# Tuning a minibinder against a Lysobacter transcriptional regulator

The target is a helix-turn-helix transcriptional regulator from Lysobacter, possibly a single domain of the full protein. The binder is a helical protein of 68 residues.

Target sequence: MTARTTRRCALQRQTELSRLFWAAPDAALLDRRTAAAGLGYTVAWLEAVAGRGEGPSYTRIGRRIRYRKADVLAWLARHGERVTPSDEGVR

Starting binder: SDAEWARFNRRILELLRRRRFDDARRLVRERRRAMGDYPIADYLMGDWMDIVDDVDRQARRARERAAR

Backbone model:
């Protein structure tokens, strides 16, 4: 597998994983690659955040990490709320 | 339904905790069959089968190390 082929396969996989994330049921457990793709972040980024005890809640199953889609979405909502005060509709 | 998925998650995790790996595989296959031709079914249930196999393998290795 050449470096160009590997990079193109990785890009196609990222797009596919994002699609799978958004298609999955809210209660589904998803691997870190799929969760990162859904958030629009790299696996390395999400891994680093998890290592600091931050980011979406996750479950450890054996040596594997799985994210519940609902927990990823809850984290995303909290992260987005930091940027936009959505409850200030009265003016 | 989200309730059915939550129940599946609890059941499969309980089977893994109790080291009932053949029962866990059966549950995954049963769930997969119930989902029919839904494309994401292969992704989700394939991932679960890989998890079960991996946990089974790790449990076997741990038992072998303890037996020495």

The site on the target includes a helical face bearing Leu17, Leu20 and Ala23, a loop from Ala24 to Asp31 followed by Thr34, and a hairpin carrying Ile61, Arg63, Arg64 and Arg66. The binder meets it with its first and third helices.

Every structure and binding effect here is a computed estimate, not a measurement. Each trial mutates the running best, initially the starting binder, and is compared with it. Mutations always refer to the binder.

## Trial 1: Y43F and D47W

Together, these mutations sharply lower predicted affinity. In the binder's third helix, Tyr43 rests on target Leu20 and hydrogen-bonds to Thr34, while Asp47 forms a salt bridge with target Arg66 despite lying near the like-charged Asp31. The variant cannot be placed reliably, so its contacts are unknown. Swapping a salt bridge for a bulky indole is a plausible cause, but the two effects are not separated.

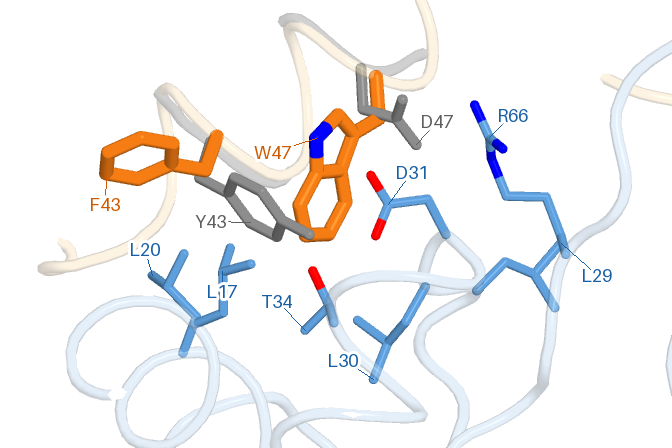
Y43F and D47W near target Leu20, Asp31, Thr34 and Arg66, with old side chains gray, new ones orange and target residues blue. The close-ups each come from a single predicted structure, whose polar contacts are dashed; the text follows the consensus of the predictions, so the two can differ.

## Trial 2: L13N

Introducing L13N decreases predicted affinity. Leu13, in the binder's first helix, lies against target Ile61, which asparagine only grazes. Binder Trp5 gains contact with target Ala27, but this apparently cannot make up for replacing a hydrophobic partner of isoleucine with a polar amide.

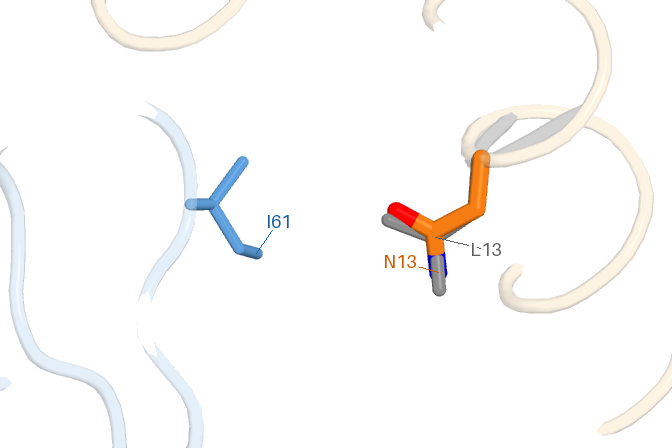
L13N beside target Ile61, with the old binder laid onto the new pose.

## Trial 3: I40V and Y43F

Of the running best and this variant, the variant is the better predicted binder. In the third helix, the shorter Val40 keeps target Leu20 and Ala23 but loses Ala24. Phe43 stays on target Leu20 and trades the hydrogen bond to Thr34 for packing against it. This largely nonpolar patch may suit a ring without a hydroxyl, though neither mutation can claim the gain alone. The result also strengthens the suspicion of D47W in trial 1. Both mutations are carried forward.

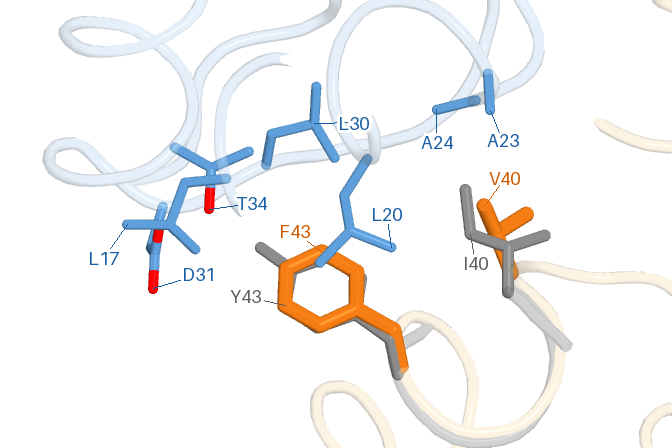
I40V and Y43F facing target Leu20, Ala23, Ala24 and Thr34.

## Trial 4: V40I and L44W

Predicted affinity for this variant falls steeply. Binder Val40 sits on target Leu20 and Ala23, and Leu44, one turn along, on target Pro25 and Ala28. No dependable binding arrangement emerges after the change. Since isoleucine fitted at position 40 originally, the likelier explanation is that tryptophan is too large for the space beside the target loop.

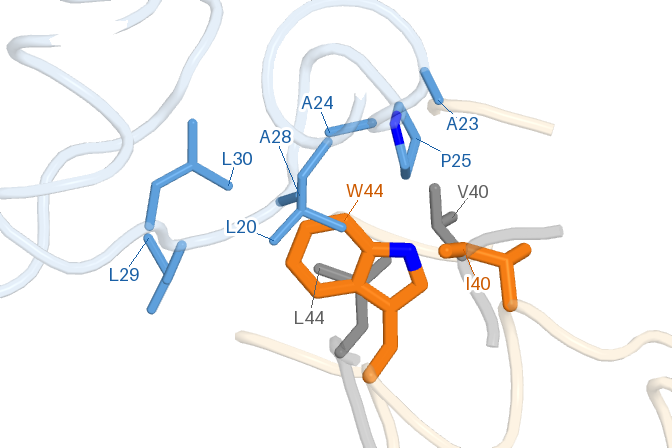
V40I and L44W near target Leu20, Ala23, Pro25 and Ala28.

## Trial 5: V55N

Against the running best, V55N has higher predicted affinity. Valine and asparagine at this third-helix position both merely brush target Ile61 and Gly62, so the contacts do not explain the gain. Asn55 is carried forward.

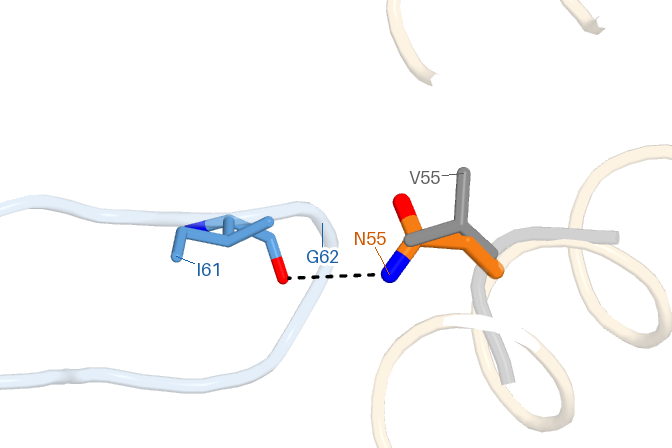
V55N next to target Ile61 and Gly62.

## Trial 6: V40Y

This mutation greatly reduces predicted affinity. Binder Val40 rests on target Ala23, whereas tyrosine also reaches Arg19 and Leu20. Its neighbors rearrange: binder Phe43 loses target Thr34, and Leu44 moves from target Ala28 to Leu20. The large ring probably displaces the helix, showing how added contacts at one position can cost others.

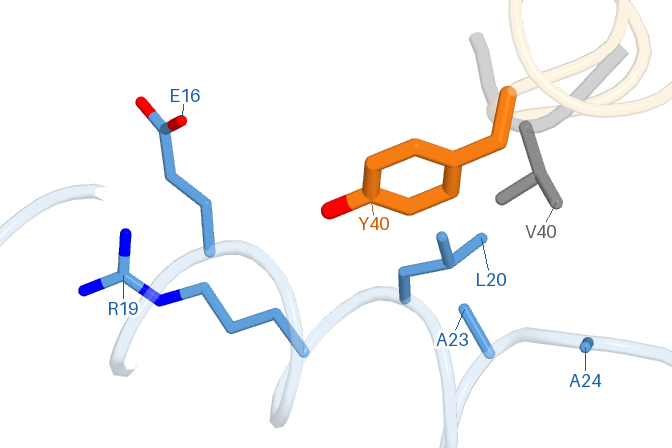
V40Y against target Arg19, Leu20 and Ala23.

## Trial 7: Y38D and V40I

Introducing this pair leaves predicted affinity about the same. Tyr38, in a binder loop, only skims target Ala23, and aspartate has no stable contact. Ile40 adds target Leu20 to valine's contact with Ala23, and binder Asp2 gains a hydrogen bond to the backbone of target Asp26. The effects may be small or may cancel, and neither mutation is kept.

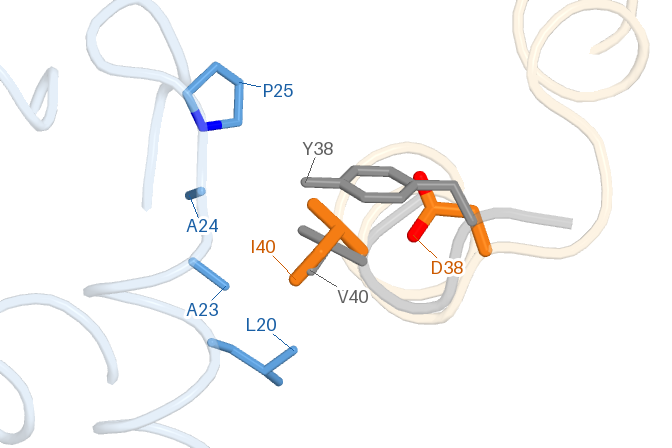
Y38D and V40I near target Leu20 and Ala23.

## Trial 8: W5Y and A6Y

Of the two designs, the running best is predicted to bind far better. In the first helix, Tyr5 preserves tryptophan's contacts with target Pro25 and Ala27 and adds Ala28. Tyr6, like alanine, hardly reaches target Ala27. These contacts offer no reason for the loss, and either mutation could be responsible.

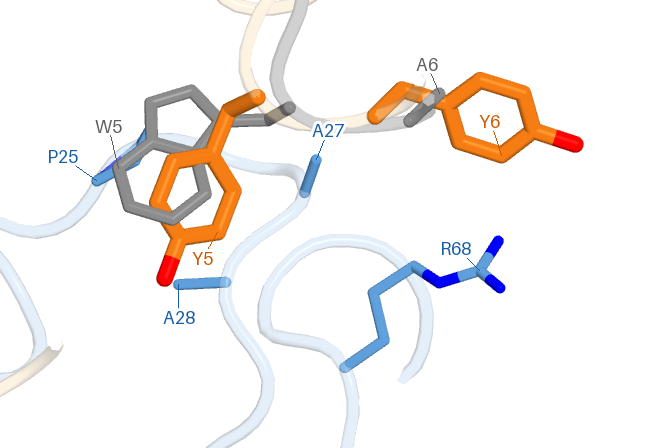
W5Y and A6Y beside target Pro25, Ala27 and Ala28.

## Trial 9: D2N

Predicted affinity for D2N stays about the same. Asp2, at the start of the binder's first helix, lies near the similarly charged target Asp26. Asparagine removes that pairing and hydrogen-bonds to the Asp26 backbone. Water may already screen the repulsion at this edge of the interface. Asp2 remains.

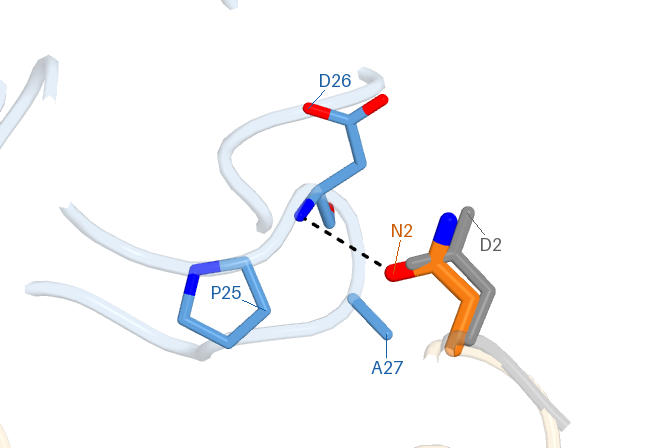
D2N beside target Pro25, Asp26 and Ala27.

## Trial 10: W5H and Q58L

This variant is similar to the running best in predicted affinity. Binder His5 retains target Pro25 and Ala27 and adds Ala28, while Asp2 settles against target Asp26 and bonds to its backbone. Late in the third helix, Leu58 lies along target Arg63 as glutamine did, though its side chain cannot hydrogen-bond. Offsetting effects are possible, and neither mutation is kept.

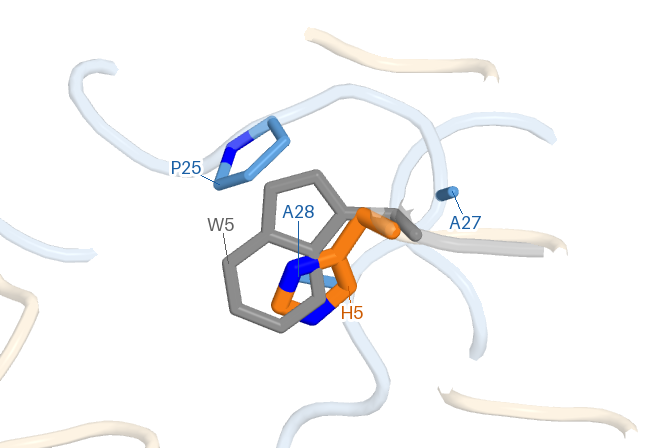
W5H against target Pro25, Ala27 and Ala28.

## Trial 11: W48Y

This single mutation lowers predicted affinity substantially. Trp48, midway along the binder's third helix, spans target Leu29 and Ile61. Tyrosine keeps Leu29 and hydrogen-bonds to its backbone but loses Ile61, while binder Asn9 gains contact with target Leu29. The broad indole seems to matter because it joins the target's loop and hairpin in one hydrophobic cluster.

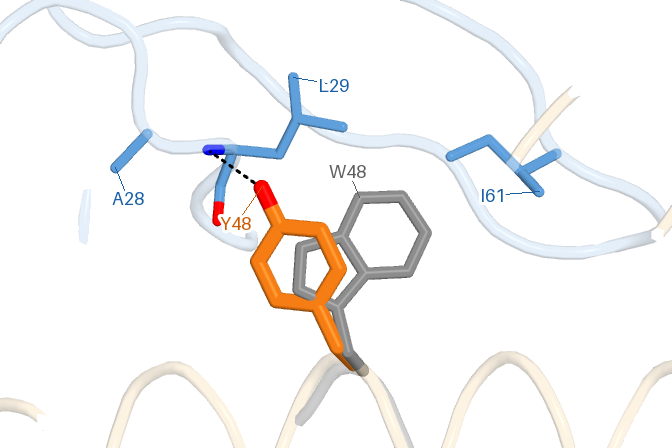
W48Y between target Leu29 and Ile61.

## Trial 12: F43H and R61G

Introducing these mutations decreases predicted affinity. Binder Phe43 covers target Leu17, Leu20 and Thr34, but the smaller, more polar histidine keeps only Leu20. Glycine at binder position 61 removes a positive charge near target Arg63, yet may loosen the third helix. Either change could account for the decline.

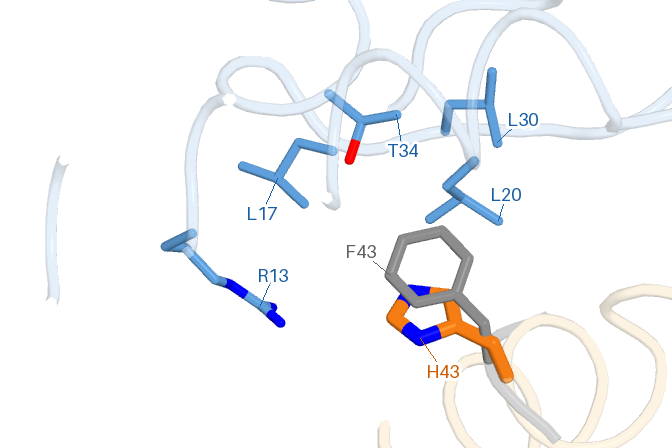
F43H near target Leu17, Leu20 and Thr34.

## Trial 13: W5H and Y38S

Between this variant and the running best, the prediction favors the variant. Binder His5 again adds target Ala28 to Pro25 and Ala27, and Asp2 again contacts target Asp26 and bonds to its backbone. Ser38 gives up tyrosine's faint touch on target Ala23. The compact imidazole may let the first helix settle onto the target loop, but W5H brought no net gain alongside Q58L, so the credit belongs to the pair. Both are carried forward.

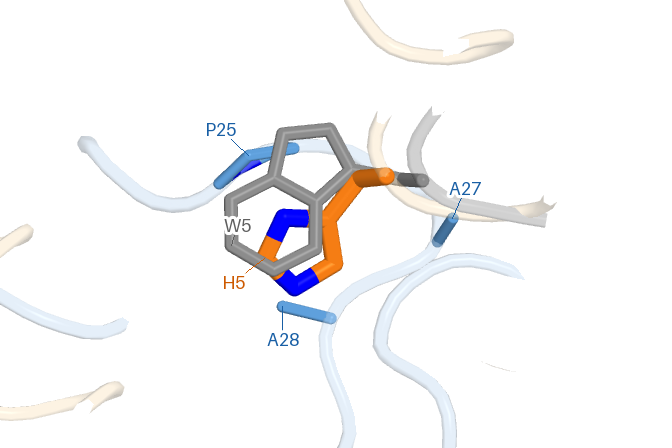
W5H along the target loop at Pro25, Ala27 and Ala28.

## Trial 14: L16K and L44I

Predicted affinity for this variant holds roughly steady. In the first helix, Lys16 leans on target Ile61, which leucine scarcely reached, presumably using its hydrocarbon stem. Ile44 contacts target Ala24 in place of Ala28. Binder Met35 also gains target Pro25, and Val40 gains Leu20. The packing is redistributed without evident benefit, so neither mutation is kept.

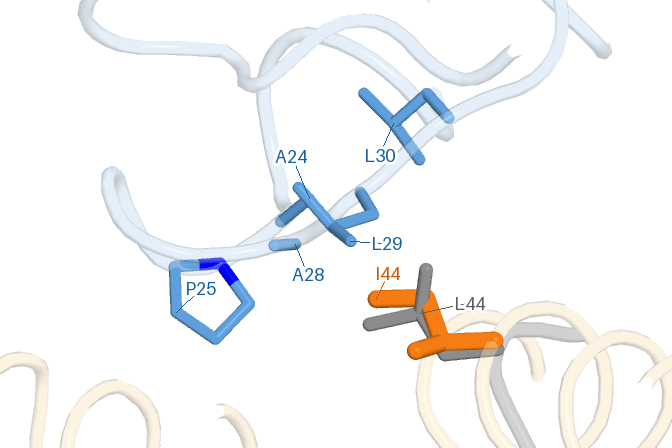
L44I near target Ala24 and Ala28.

## Trial 15: D2N and E64R

Compared with the running best, this variant has much lower predicted affinity. Binder Asn2 keeps aspartate's contacts with target Asp26, adds Pro25 and bonds to the Ala27 backbone. Binder position 64, late in the third helix, has no lasting target contact with either side chain. Elsewhere, binder His5 and Leu44 lose target Ala28, and Val40 loses Ala24. The charge reversal might disturb the helix or repel the target's arginine-rich hairpin from a distance.

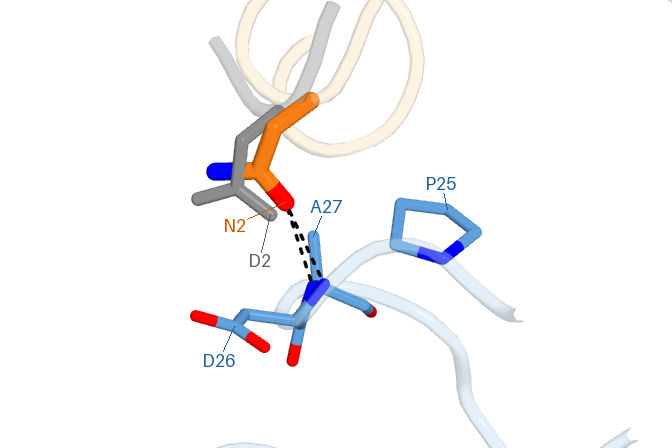
D2N near target Pro25, Asp26 and Ala27.

## Trial 16: D2N

On its own, D2N keeps predicted affinity essentially unchanged. Binder Asn2 removes the like-charge pairing with target Asp26, keeps the bond to its backbone and adds one to Ala27. This implicates E64R, alone or in combination, in the preceding loss. Asp2 remains.

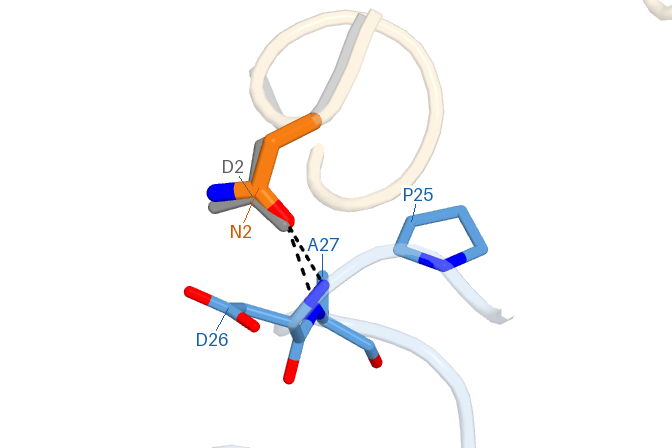
D2N facing target Asp26 and Ala27.

## Trial 17: D2N and R31F

Introducing this pair makes little difference to predicted affinity. Binder Asn2 again bonds to the backbones of target Asp26 and Ala27. Binder position 31, in the second helix, makes no persistent target contact as arginine or phenylalanine, which probably explains its indifference. Neither mutation is kept.

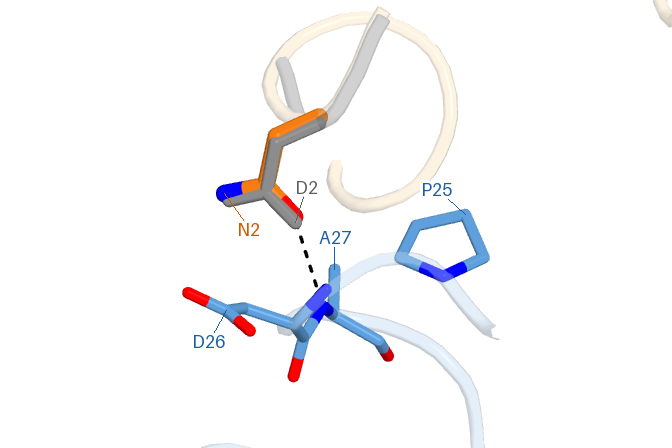
D2N alongside target Pro25, Asp26 and Ala27.

## Trial 18: V40I and Q58R

Of the two designs, the running best is by far the stronger predicted binder. Ile40 touches target Ala23 and Ala24 just as valine does. Binder Gln58 lies against target Arg63 and hydrogen-bonds to it, whereas arginine only grazes Gly62 and Arg63. Among other shifts, binder Phe43 loses target Leu17, and His5 and Leu44 lose Ala28. With isoleucine tolerated in trial 7, repulsion between the arginines is the likelier cause.

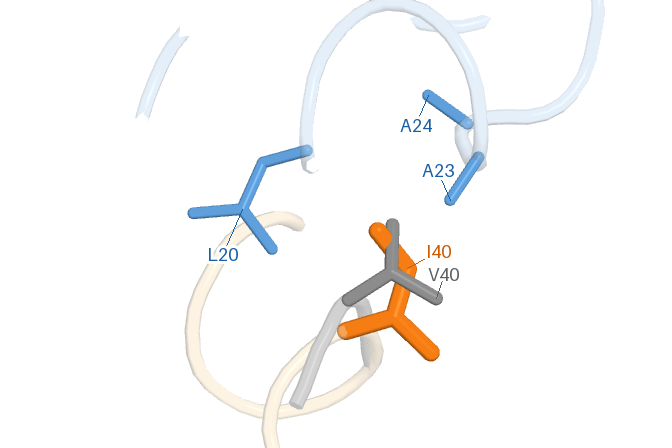
V40I against target Leu20, Ala23 and Ala24.

## Trial 19: A6R and N9F

Predicted affinity for this variant drops markedly. In the first helix, Arg6 has as little contact with target Ala27 as alanine does. Phe9 reaches target Leu29 but cannot supply asparagine's hydrogen bond to the Ala27 backbone, and binder His5 loses target Pro25. The missing bond may unseat the helix, although bulk at position 6 also accompanied the loss in trial 8.

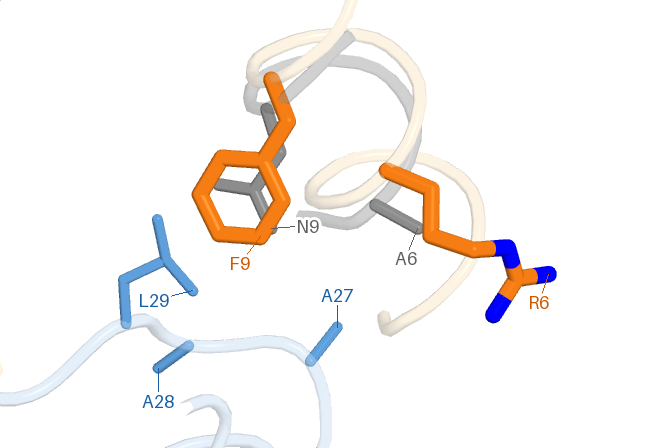
A6R and N9F near target Ala27, Ala28 and Leu29.

## The final design

The overall best comes from trial 13 and carries W5H, Y38S, I40V, Y43F and V55N. Its interface is modelled with confidence, and it is predicted to bind far better than the starting binder.

Final binder: SDAEHARFNRRILELLRRRRFDDARRLVRERRRAMGDSPVADFLMGDWMDIVDDNDRQARRARERAAR

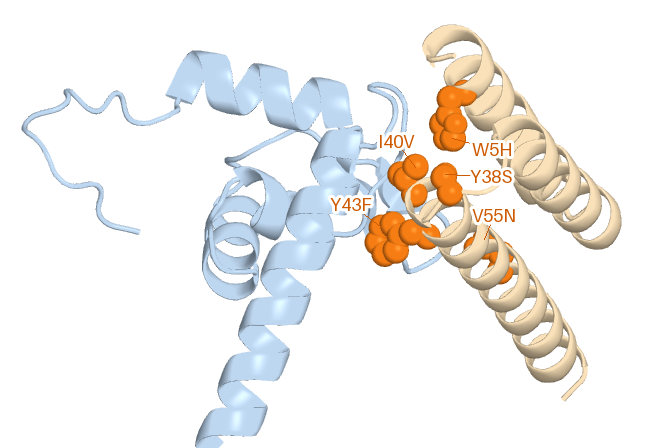
The final complex, with the target pale blue, the binder pale orange and side chains that differ from the start as orange spheres.

## What this target wants from a binder

The predictions favor well-fitted hydrophobic side chains at the center. Binder Trp48 spans target Leu29 and Ile61, with Leu13 and the unvaried Ile51 also against Ile61. Phe43 covers target Leu17, Leu20 and Thr34. Positions 40 and 44 suit modest aliphatic residues: valine or isoleucine at 40, and leucine or isoleucine at 44.

Around this core, the favored design sets His5 on the target loop and bonds Asn9 to the target Ala27 backbone. Binder Asp47 and Asp54 pair with target Arg66 and Arg64, respectively, and the neutral Gln58 meets target Arg63. Binder position 2 accepts aspartate or asparagine. Ser38 and Asn55 belong to predicted gains without a clear contact explanation.

The predictions argue most directly against asparagine at binder position 13 and tyrosine at 40 or 48. Paired mutations suggest, less firmly, avoiding bulky residues at 6, 9, 44 and 47, histidine at 43, glycine at 61, and added positive charge at 58 or 64.